A single phenylalanine, set on a strand among mostly helical neighbours, is the only aromatic residue in this site on FlgB, a bacterial flagellar basal body rod protein. The binder aimed at it was a 75-residue minibinder. Nothing was measured experimentally: all structures and binding effects here are computational predictions.

Target: METNLPGLSGLTQLLDTSALRHRVIAQNVANVNTPGYRRQTVAFESDLARALASPTSDAPVRSRVVTSDGPERADGNTVDIDREMNDMNKNALLYQAATQIMASRIASLRAAIAGR

Starting binder: SNDEAIIALILLLKQMPIKNDPDSEKEKKKLIKAIEEKDYVKAQKLYKKLMKYAPNFDPKTLKVLEKLFELAVSS

Folding the sequences together gives this model.
Amino acid sequence: METNLPGLSGLTQLLDTSALRHRVIAQNVANVNTPGYRRQTVAFESDLARALASPTSDAPVRSRVVTSDGPERADGNTVDIDREMNDMNKNALLYQAATQIMASRIASLRAAIAGR
Amino acid sequence: SNDEAIIALILLLKQMPIKNDPDSEKEKKKLIKAIEEKDYVKAQKLYKKLMKYAPNFDPKTLKVLEKLFELAVSS
Repeated sequence: METNLPGLSGLTQLLDTSALRHRVIAQNVANVNTPGYRRQTVAFESDLARALASPTSDAPVRSRVVTSDGPERADGNTVDIDREMNDMNKNALLYQAATQIMASRIASLRAAIAGR
Repeated sequence: SNDEAIIALILLLKQMPIKNDPDSEKEKKKLIKAIEEKDYVKAQKLYKKLMKYAPNFDPKTLKVLEKLFELAVSS
């Protein structure tokens, strides 16, 4: 995880977290019929106040893959396809939001360079 | 998670001028503060008030803002 520009750390981490979550959801779905497979999720932890306090703040935003505790089937598998689809839809919205914020920042930068 | 949506929502609000006037920007700052404080009843009231300014910005961005607000604040 790296910062690209001062004040962009939170945005970059939202994009990275969303991309990671997409891969983890795909892995869970691919293993829906794998006996004993334990569902994985992405844990997101942030100090919201620090992340938003100033343009130069590089607040800790952490994401990591963790095993989810949840109901298991007879074969020990904890994947629930409906839950994975719901998480995929929420993640798609968050990714779309992050890319829209990035596009807005690029547009602002282009306008400043052109002097308009 | 709700925290991700809250961060994304605040970043989006900070990046977009609502109407290019000081009054709408003042109301936007109040909305951001209410979201940061997790005062969602106040945030909902301020959001409705801000949207009555008929913001002059991109429809695609407006749609994303609406969906983010639902995710972050309305549970």

In the starting model, the binder's first helix lay against target Leu14, Arg21, Phe44, Leu48, Leu52, Leu94 and Ile101, while its fourth covered target Leu93 to Gln100. Every swap below was made in the binder, and each variant was compared with its parent, the best design up to that point.

## Variant 1: position 71

Under p.Leu71Thr, predicted affinity for the target held about steady. In the fourth helix, leucine had rested on target Leu93 and Leu94, whereas the smaller threonine met target Lys90. The pose shifted and the first helix found new contacts with target Leu14 and Leu94, which may have compensated. The parent stayed.

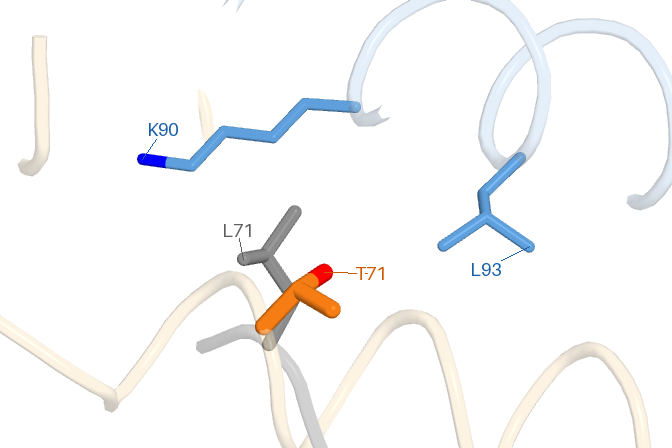
p.Leu71Thr near target Lys90 and Leu93, with the old binder overlaid on the new pose, the old side chain gray, the new one orange and target residues blue. Dashes in these pictures mark polar contacts in a single prediction; the text goes by what most predictions agree on, which may be fewer bonds.

## Variant 2: position 4

The predicted effect of p.Glu4Ile on binding was negative. This first-helix glutamate had done two jobs, forming a salt bridge with target Arg21 and laying its carbon chain against target Leu14, Phe44 and Leu94. Isoleucine cannot pair with a charge, a plausible reason for the loss, although the complex could not be modelled reliably.

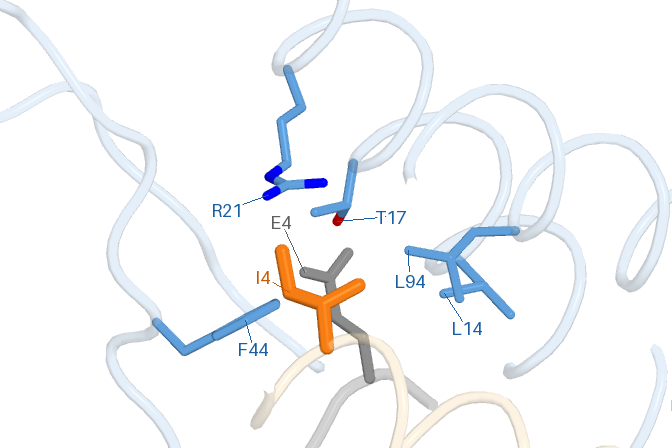
p.Glu4Ile among target Leu14, Thr17, Arg21, Phe44 and Leu94.

## Variant 3: positions 3 and 4

With p.Asp3Glu and p.Glu4Ser, binding would probably have been compromised. Both original residues had touched target Phe44, and serine offers neither the charge nor the reach of Glu4. No trustworthy pose emerged, so the contribution of each swap remained unclear.

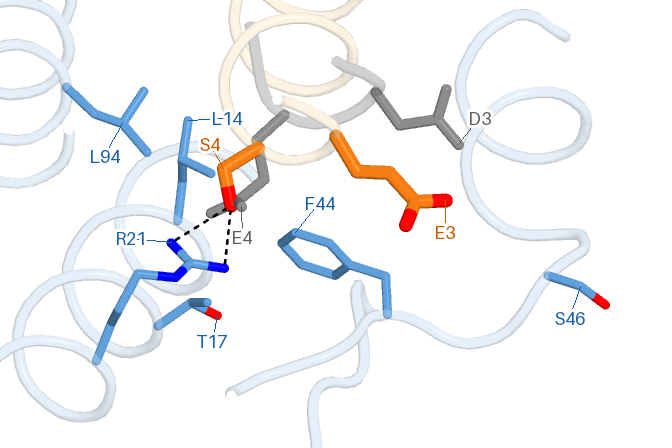
p.Asp3Glu and p.Glu4Ser near target Arg21, Phe44 and Ser46.

## Variant 4: positions 4 and 58

Under p.Glu4Ile plus p.Asp58Val, computed affinity fell steeply. The partner for target Arg21 was gone again, and the binder's placement was uncertain. Binder Asp58 lay in a loop without lasting target contacts, so the interface did not explain why the pair fared worse than isoleucine alone.

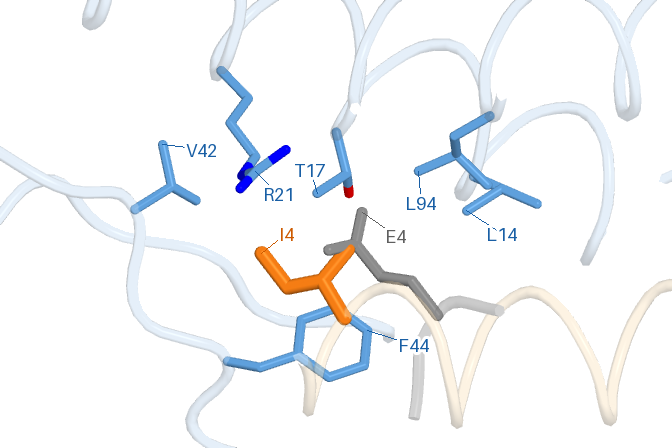
p.Glu4Ile near target Arg21, Val42 and Phe44.

## Variant 5: positions 12 and 14

The modelled effect of p.Leu12Phe with p.Lys14His was roughly neutral. Both sit in the first helix. Phenylalanine kept leucine's contact with target Ile101 and extended to target Gln100, while histidine gave up lysine's hydrogen bond to the backbone of target Leu52. Gains and losses may have cancelled, and neither swap was kept.

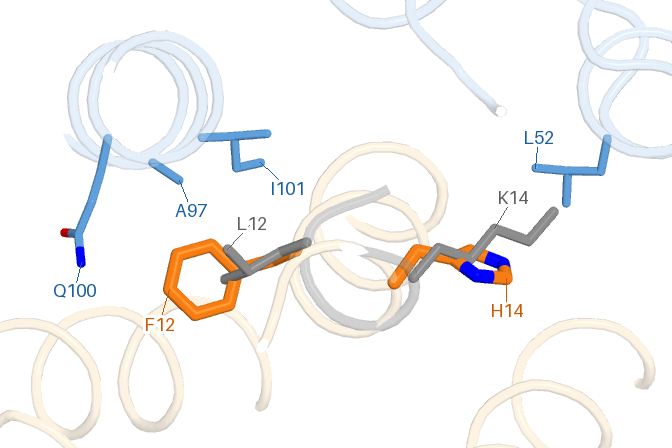
p.Leu12Phe and p.Lys14His with target Leu52, Ala97, Gln100 and Ile101.

## Variant 6: positions 10 and 61

Had p.Ile10Phe and p.Thr61His been made, binding would probably have been little changed. Phenylalanine lay on target Leu52 just as isoleucine had. In the fourth helix, histidine traded threonine's hydrogen bond with target Gln100 for one with target Ser104, and binder Lys14 lost its backbone bond. The starting design remained the parent.

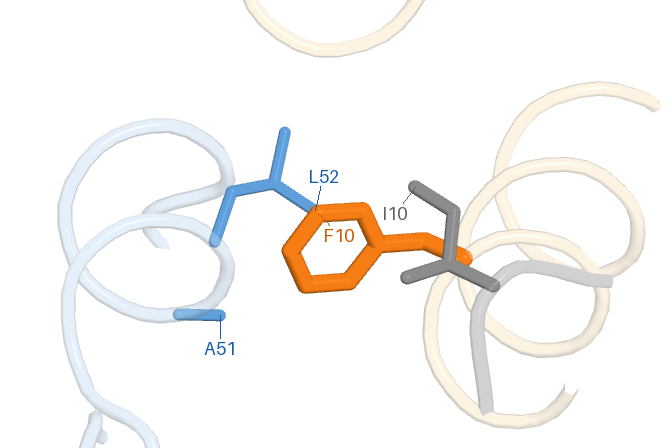
p.Ile10Phe beside target Ala51 and Leu52.

## Variant 7: positions 61 and 67

Under p.Thr61Arg and p.Lys67Gln, predicted affinity went up, and this became the parent. Arginine hydrogen-bonded to target Ser104 instead of Gln100, and glutamine took over lysine's place on target Leu93. Binder Ile7 gained target Gly10 and binder Leu11 gained target Leu52, although binder Lys14 lost its bond.

Histidine had also reached target Ser104 without a net benefit, so that bond alone was an unconvincing explanation. Neither swap could be credited separately.

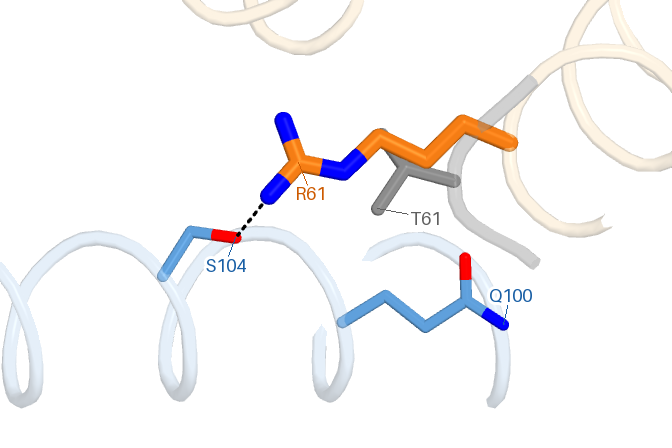
p.Thr61Arg with target Gln100 and Ser104.

## Variant 8: position 11

The computed effect of p.Leu11Glu on binding was strongly negative. This first-helix leucine had nestled among target Leu11, Leu52 and Ile101. Glutamate retained Ile101 and formed a salt bridge with target Arg105, but lost both leucines, and binder Ile6 and Ile7 lost contacts too. The ion pair apparently could not repay the cost of putting a charge into a greasy patch.

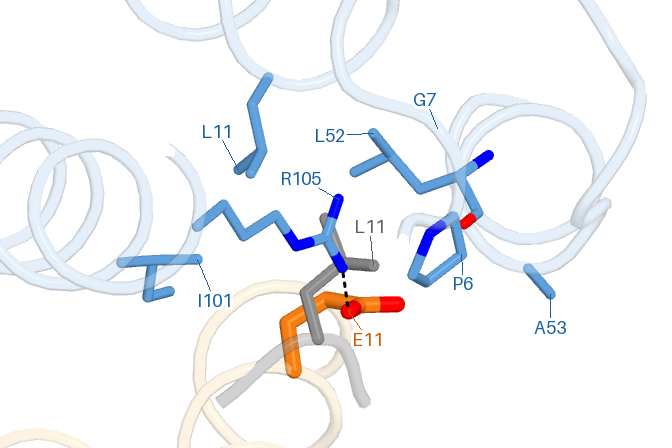
p.Leu11Glu among target Leu11, Leu52, Ile101 and Arg105.

## Variant 9: position 64

With p.Val64Asn, binding would probably have stayed about the same. In the fourth helix, valine had sat against target Gln96, Ala97 and Gln100, while asparagine only grazed Gln100. That suggested valine's packing contributed little at this partly polar spot. The swap was not adopted.

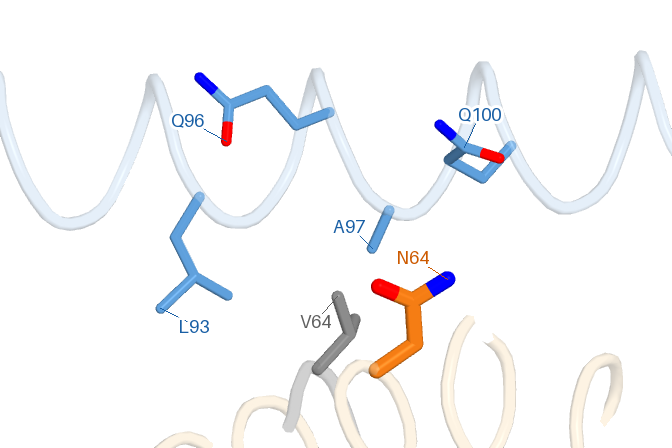
p.Val64Asn facing target Leu93, Gln96, Ala97 and Gln100.

## Variant 10: positions 11 and 67

Under p.Leu11Glu and p.Gln67Lys, modelled affinity dropped sharply. The restored lysine touched target Leu93 as glutamine had. Glutamate again paired with target Arg105 at the expense of target Leu11 and Leu52, and binder Ile7 moved toward target Ala49 and Leu52. Since p.Leu11Glu alone had fared similarly, it was the likely cause.

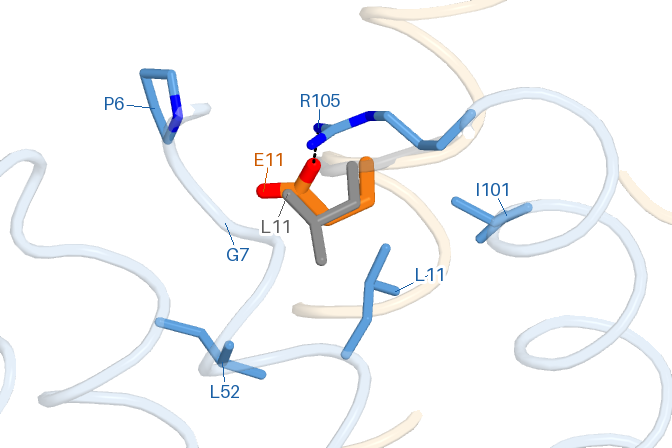
p.Leu11Glu near target Leu11, Leu52, Ile101 and Arg105.

## Variant 11: positions 4 and 15

The predicted effect of p.Glu4Asp with p.Gln15Met was heavily negative. The pose shifted, taking aspartate away from target Arg21 and Phe44 and close to the like charge of target Asp47. A new hydrogen bond to the backbone of target Ala49 evidently did not compensate. Further along the first helix, methionine exchanged glutamine's contact with target Arg105 for target Leu5, Ile101 and Ser104.

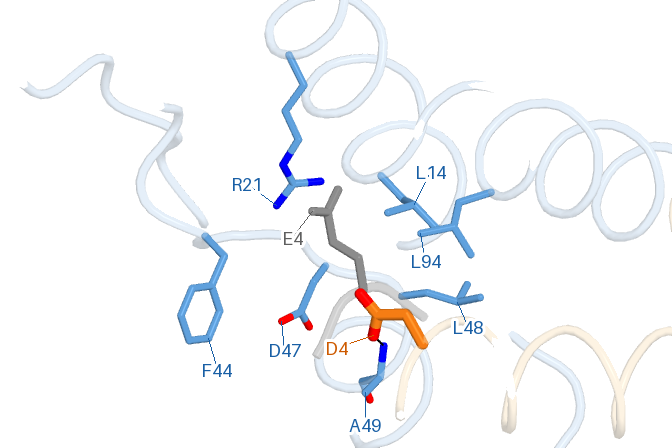
p.Glu4Asp with target Arg21, Phe44, Asp47, Leu48 and Ala49.

## Variant 12: position 64

With p.Val64Thr, binding would probably have been improved, and this variant became the parent. Threonine has nearly valine's shape, with a hydroxyl replacing one methyl. It stayed against target Ala97 and Gln100 and added a hydrogen bond to Gln100. Asparagine had been polar but hardly engaged, so the benefit seemed to need both polarity and fit.

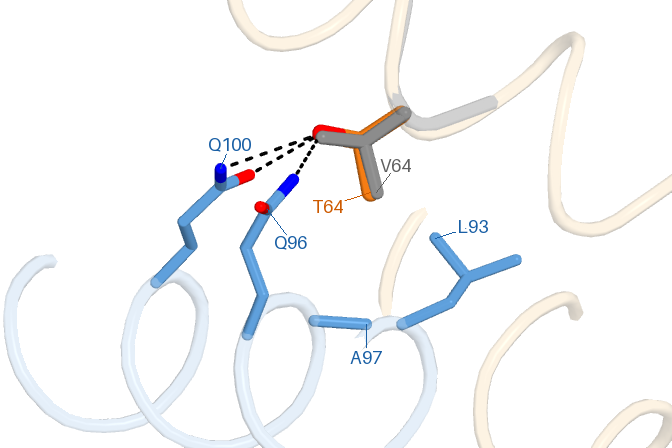
p.Val64Thr facing target Leu93, Gln96, Ala97 and Gln100.

## Variant 13: positions 11 and 64

Under p.Leu11Ala and p.Thr64Tyr, computed affinity went down. Alanine still touched target Leu11 but no longer reached target Leu52. Tyrosine covered target Gln96, Ala97 and Gln100 without threonine's hydrogen bond, and binder Leu68 came off target Leu93. Either swap could have been responsible.

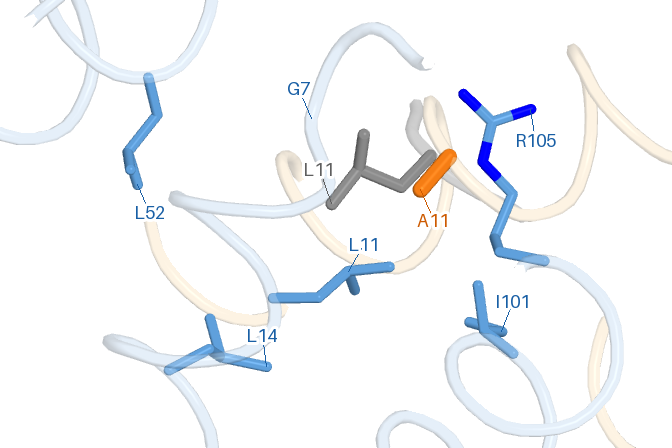
p.Leu11Ala among target Leu11, Leu14, Leu52 and Ile101.

## Variant 14: position 4

The modelled effect of p.Glu4Asp alone was severely negative. Aspartate kept the salt bridge to target Arg21 and the contacts with target Phe44 and Leu94, but lost target Leu14. Across the interface, binder Thr64 stopped packing against target Gln100, and binder Leu68 left target Leu93. Charge was apparently not enough: with one methylene fewer, reaching the arginine may have pulled the binder out of its best seating.

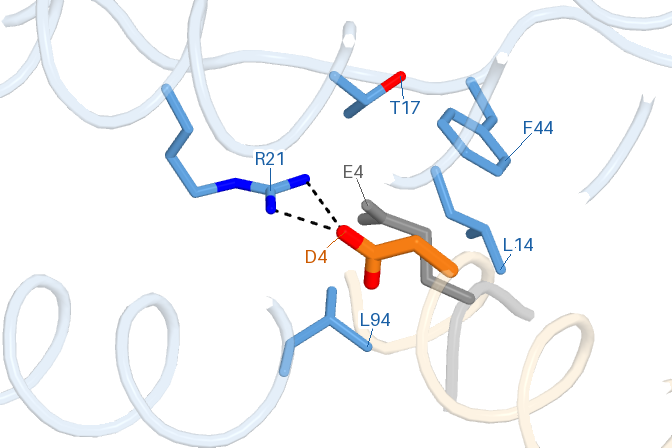
p.Glu4Asp among target Leu14, Thr17, Arg21, Phe44 and Leu94.

## Variant 15: position 12

Had p.Leu12Val been made, binding would probably have been badly compromised. Valine still touched target Ile101, and the only contact lost was between binder Leu11 and target Leu52, which hardly accounted for so large a drop. Valine is shorter and, being beta-branched, less suited to a helix, so the first helix may have sat less well.

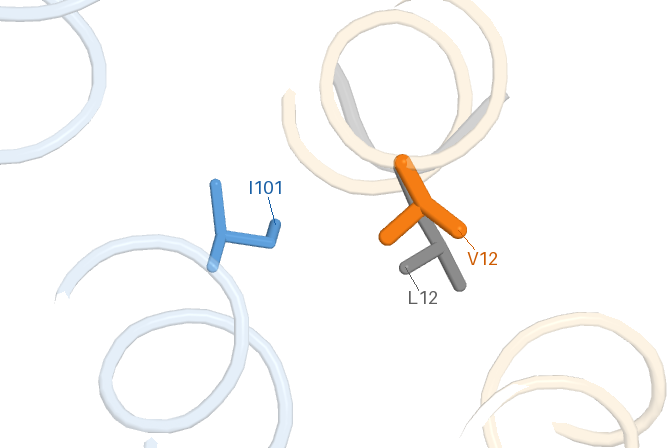
p.Leu12Val against target Ile101.

## Variant 16: position 8

Under p.Ala8Leu, predicted affinity rose, and the swap was carried into the parent. This first-helix alanine had only brushed target Leu14, Ala97 and Ile101. Leucine settled against those and against target Leu94 and Ala98, apparently filling a hydrophobic hollow left by the small target alanines. That seemed to outweigh binder Glu4 and Ile7 losing target Leu14, and binder Leu11 losing target Leu11.

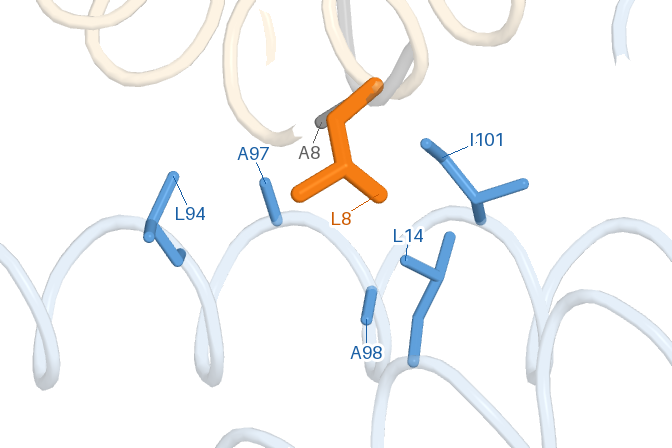
p.Ala8Leu among target Leu14, Leu94, Ala97, Ala98 and Ile101.

## Variant 17: positions 12 and 47

The computed effect of p.Leu12Met with p.Tyr47His was about neutral, and the parent stood. Methionine kept target Ile101 and spread onto target Ala97 and Gln100, while binder Leu68 lost target Leu93. Position 47, in the third helix, had no consistent target contact either way. As with phenylalanine, a longer hydrophobic residue at position 12 appeared to be tolerated.

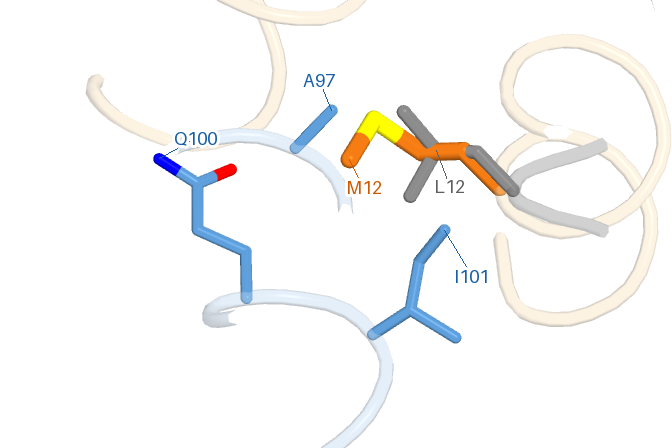
p.Leu12Met with target Ala97, Gln100 and Ile101.

## Variant 18: position 4

With p.Glu4Lys, binding would probably have been weakened. Lysine kept target Leu94 and traded target Phe44 for Leu48, but it placed a positive charge beside target Arg21 where a salt bridge had been. Repulsion was the likely problem, despite a new hydrogen bond from binder Arg61 to the backbone of target Gln100.

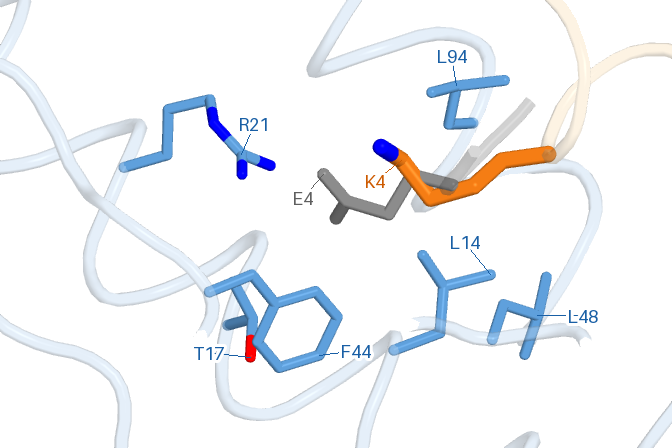
p.Glu4Lys near target Arg21, Phe44, Leu48 and Leu94.

## The resulting design

The best design was variant 16, carrying p.Ala8Leu, p.Thr61Arg, p.Val64Thr and p.Lys67Gln. It was predicted to bind far better than the start, with a confidently modelled interface.

Final binder: SNDEAIILLILLLKQMPIKNDPDSEKEKKKLIKAIEEKDYVKAQKLYKKLMKYAPNFDPKRLKTLEQLFELAVSS

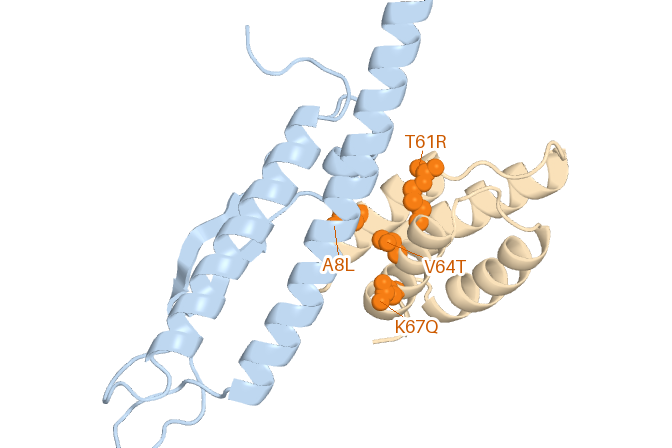
The whole final complex, with the target pale blue, the binder pale orange and side chains that differ from the start shown as orange spheres.

## What the target wants

The predictions favored a hydrophobic core supplied by the binder's first helix: leucine at position 8 between target Leu14, Leu94, Ala97, Ala98 and Ile101, isoleucine at 7 on target Leu48 and Leu52, and leucines at 11 and 12 against target Ile101. At position 4 they favored glutamate, which had both the charge for target Arg21 and the length to reach it comfortably across target Phe44 and Leu94.

On the fourth helix, they favored a compact hydrogen-bonding threonine at 64, facing target Gln96 and Gln100. Arg61 near target Ser104 and Gln67 on target Leu93 were supported only as a pair. Binder Leu68 and Leu71 completed the cover of target Leu93, though position 71 tolerated threonine.

The models argued against shortening, neutralizing or reversing the acid at position 4, against an acid at 11 even with target Arg105 in reach, and against valine at 12. Extra bulk at 10 or 12, tried only in combination, brought no predicted gain. It paid at position 8, where the target seemed to have room waiting.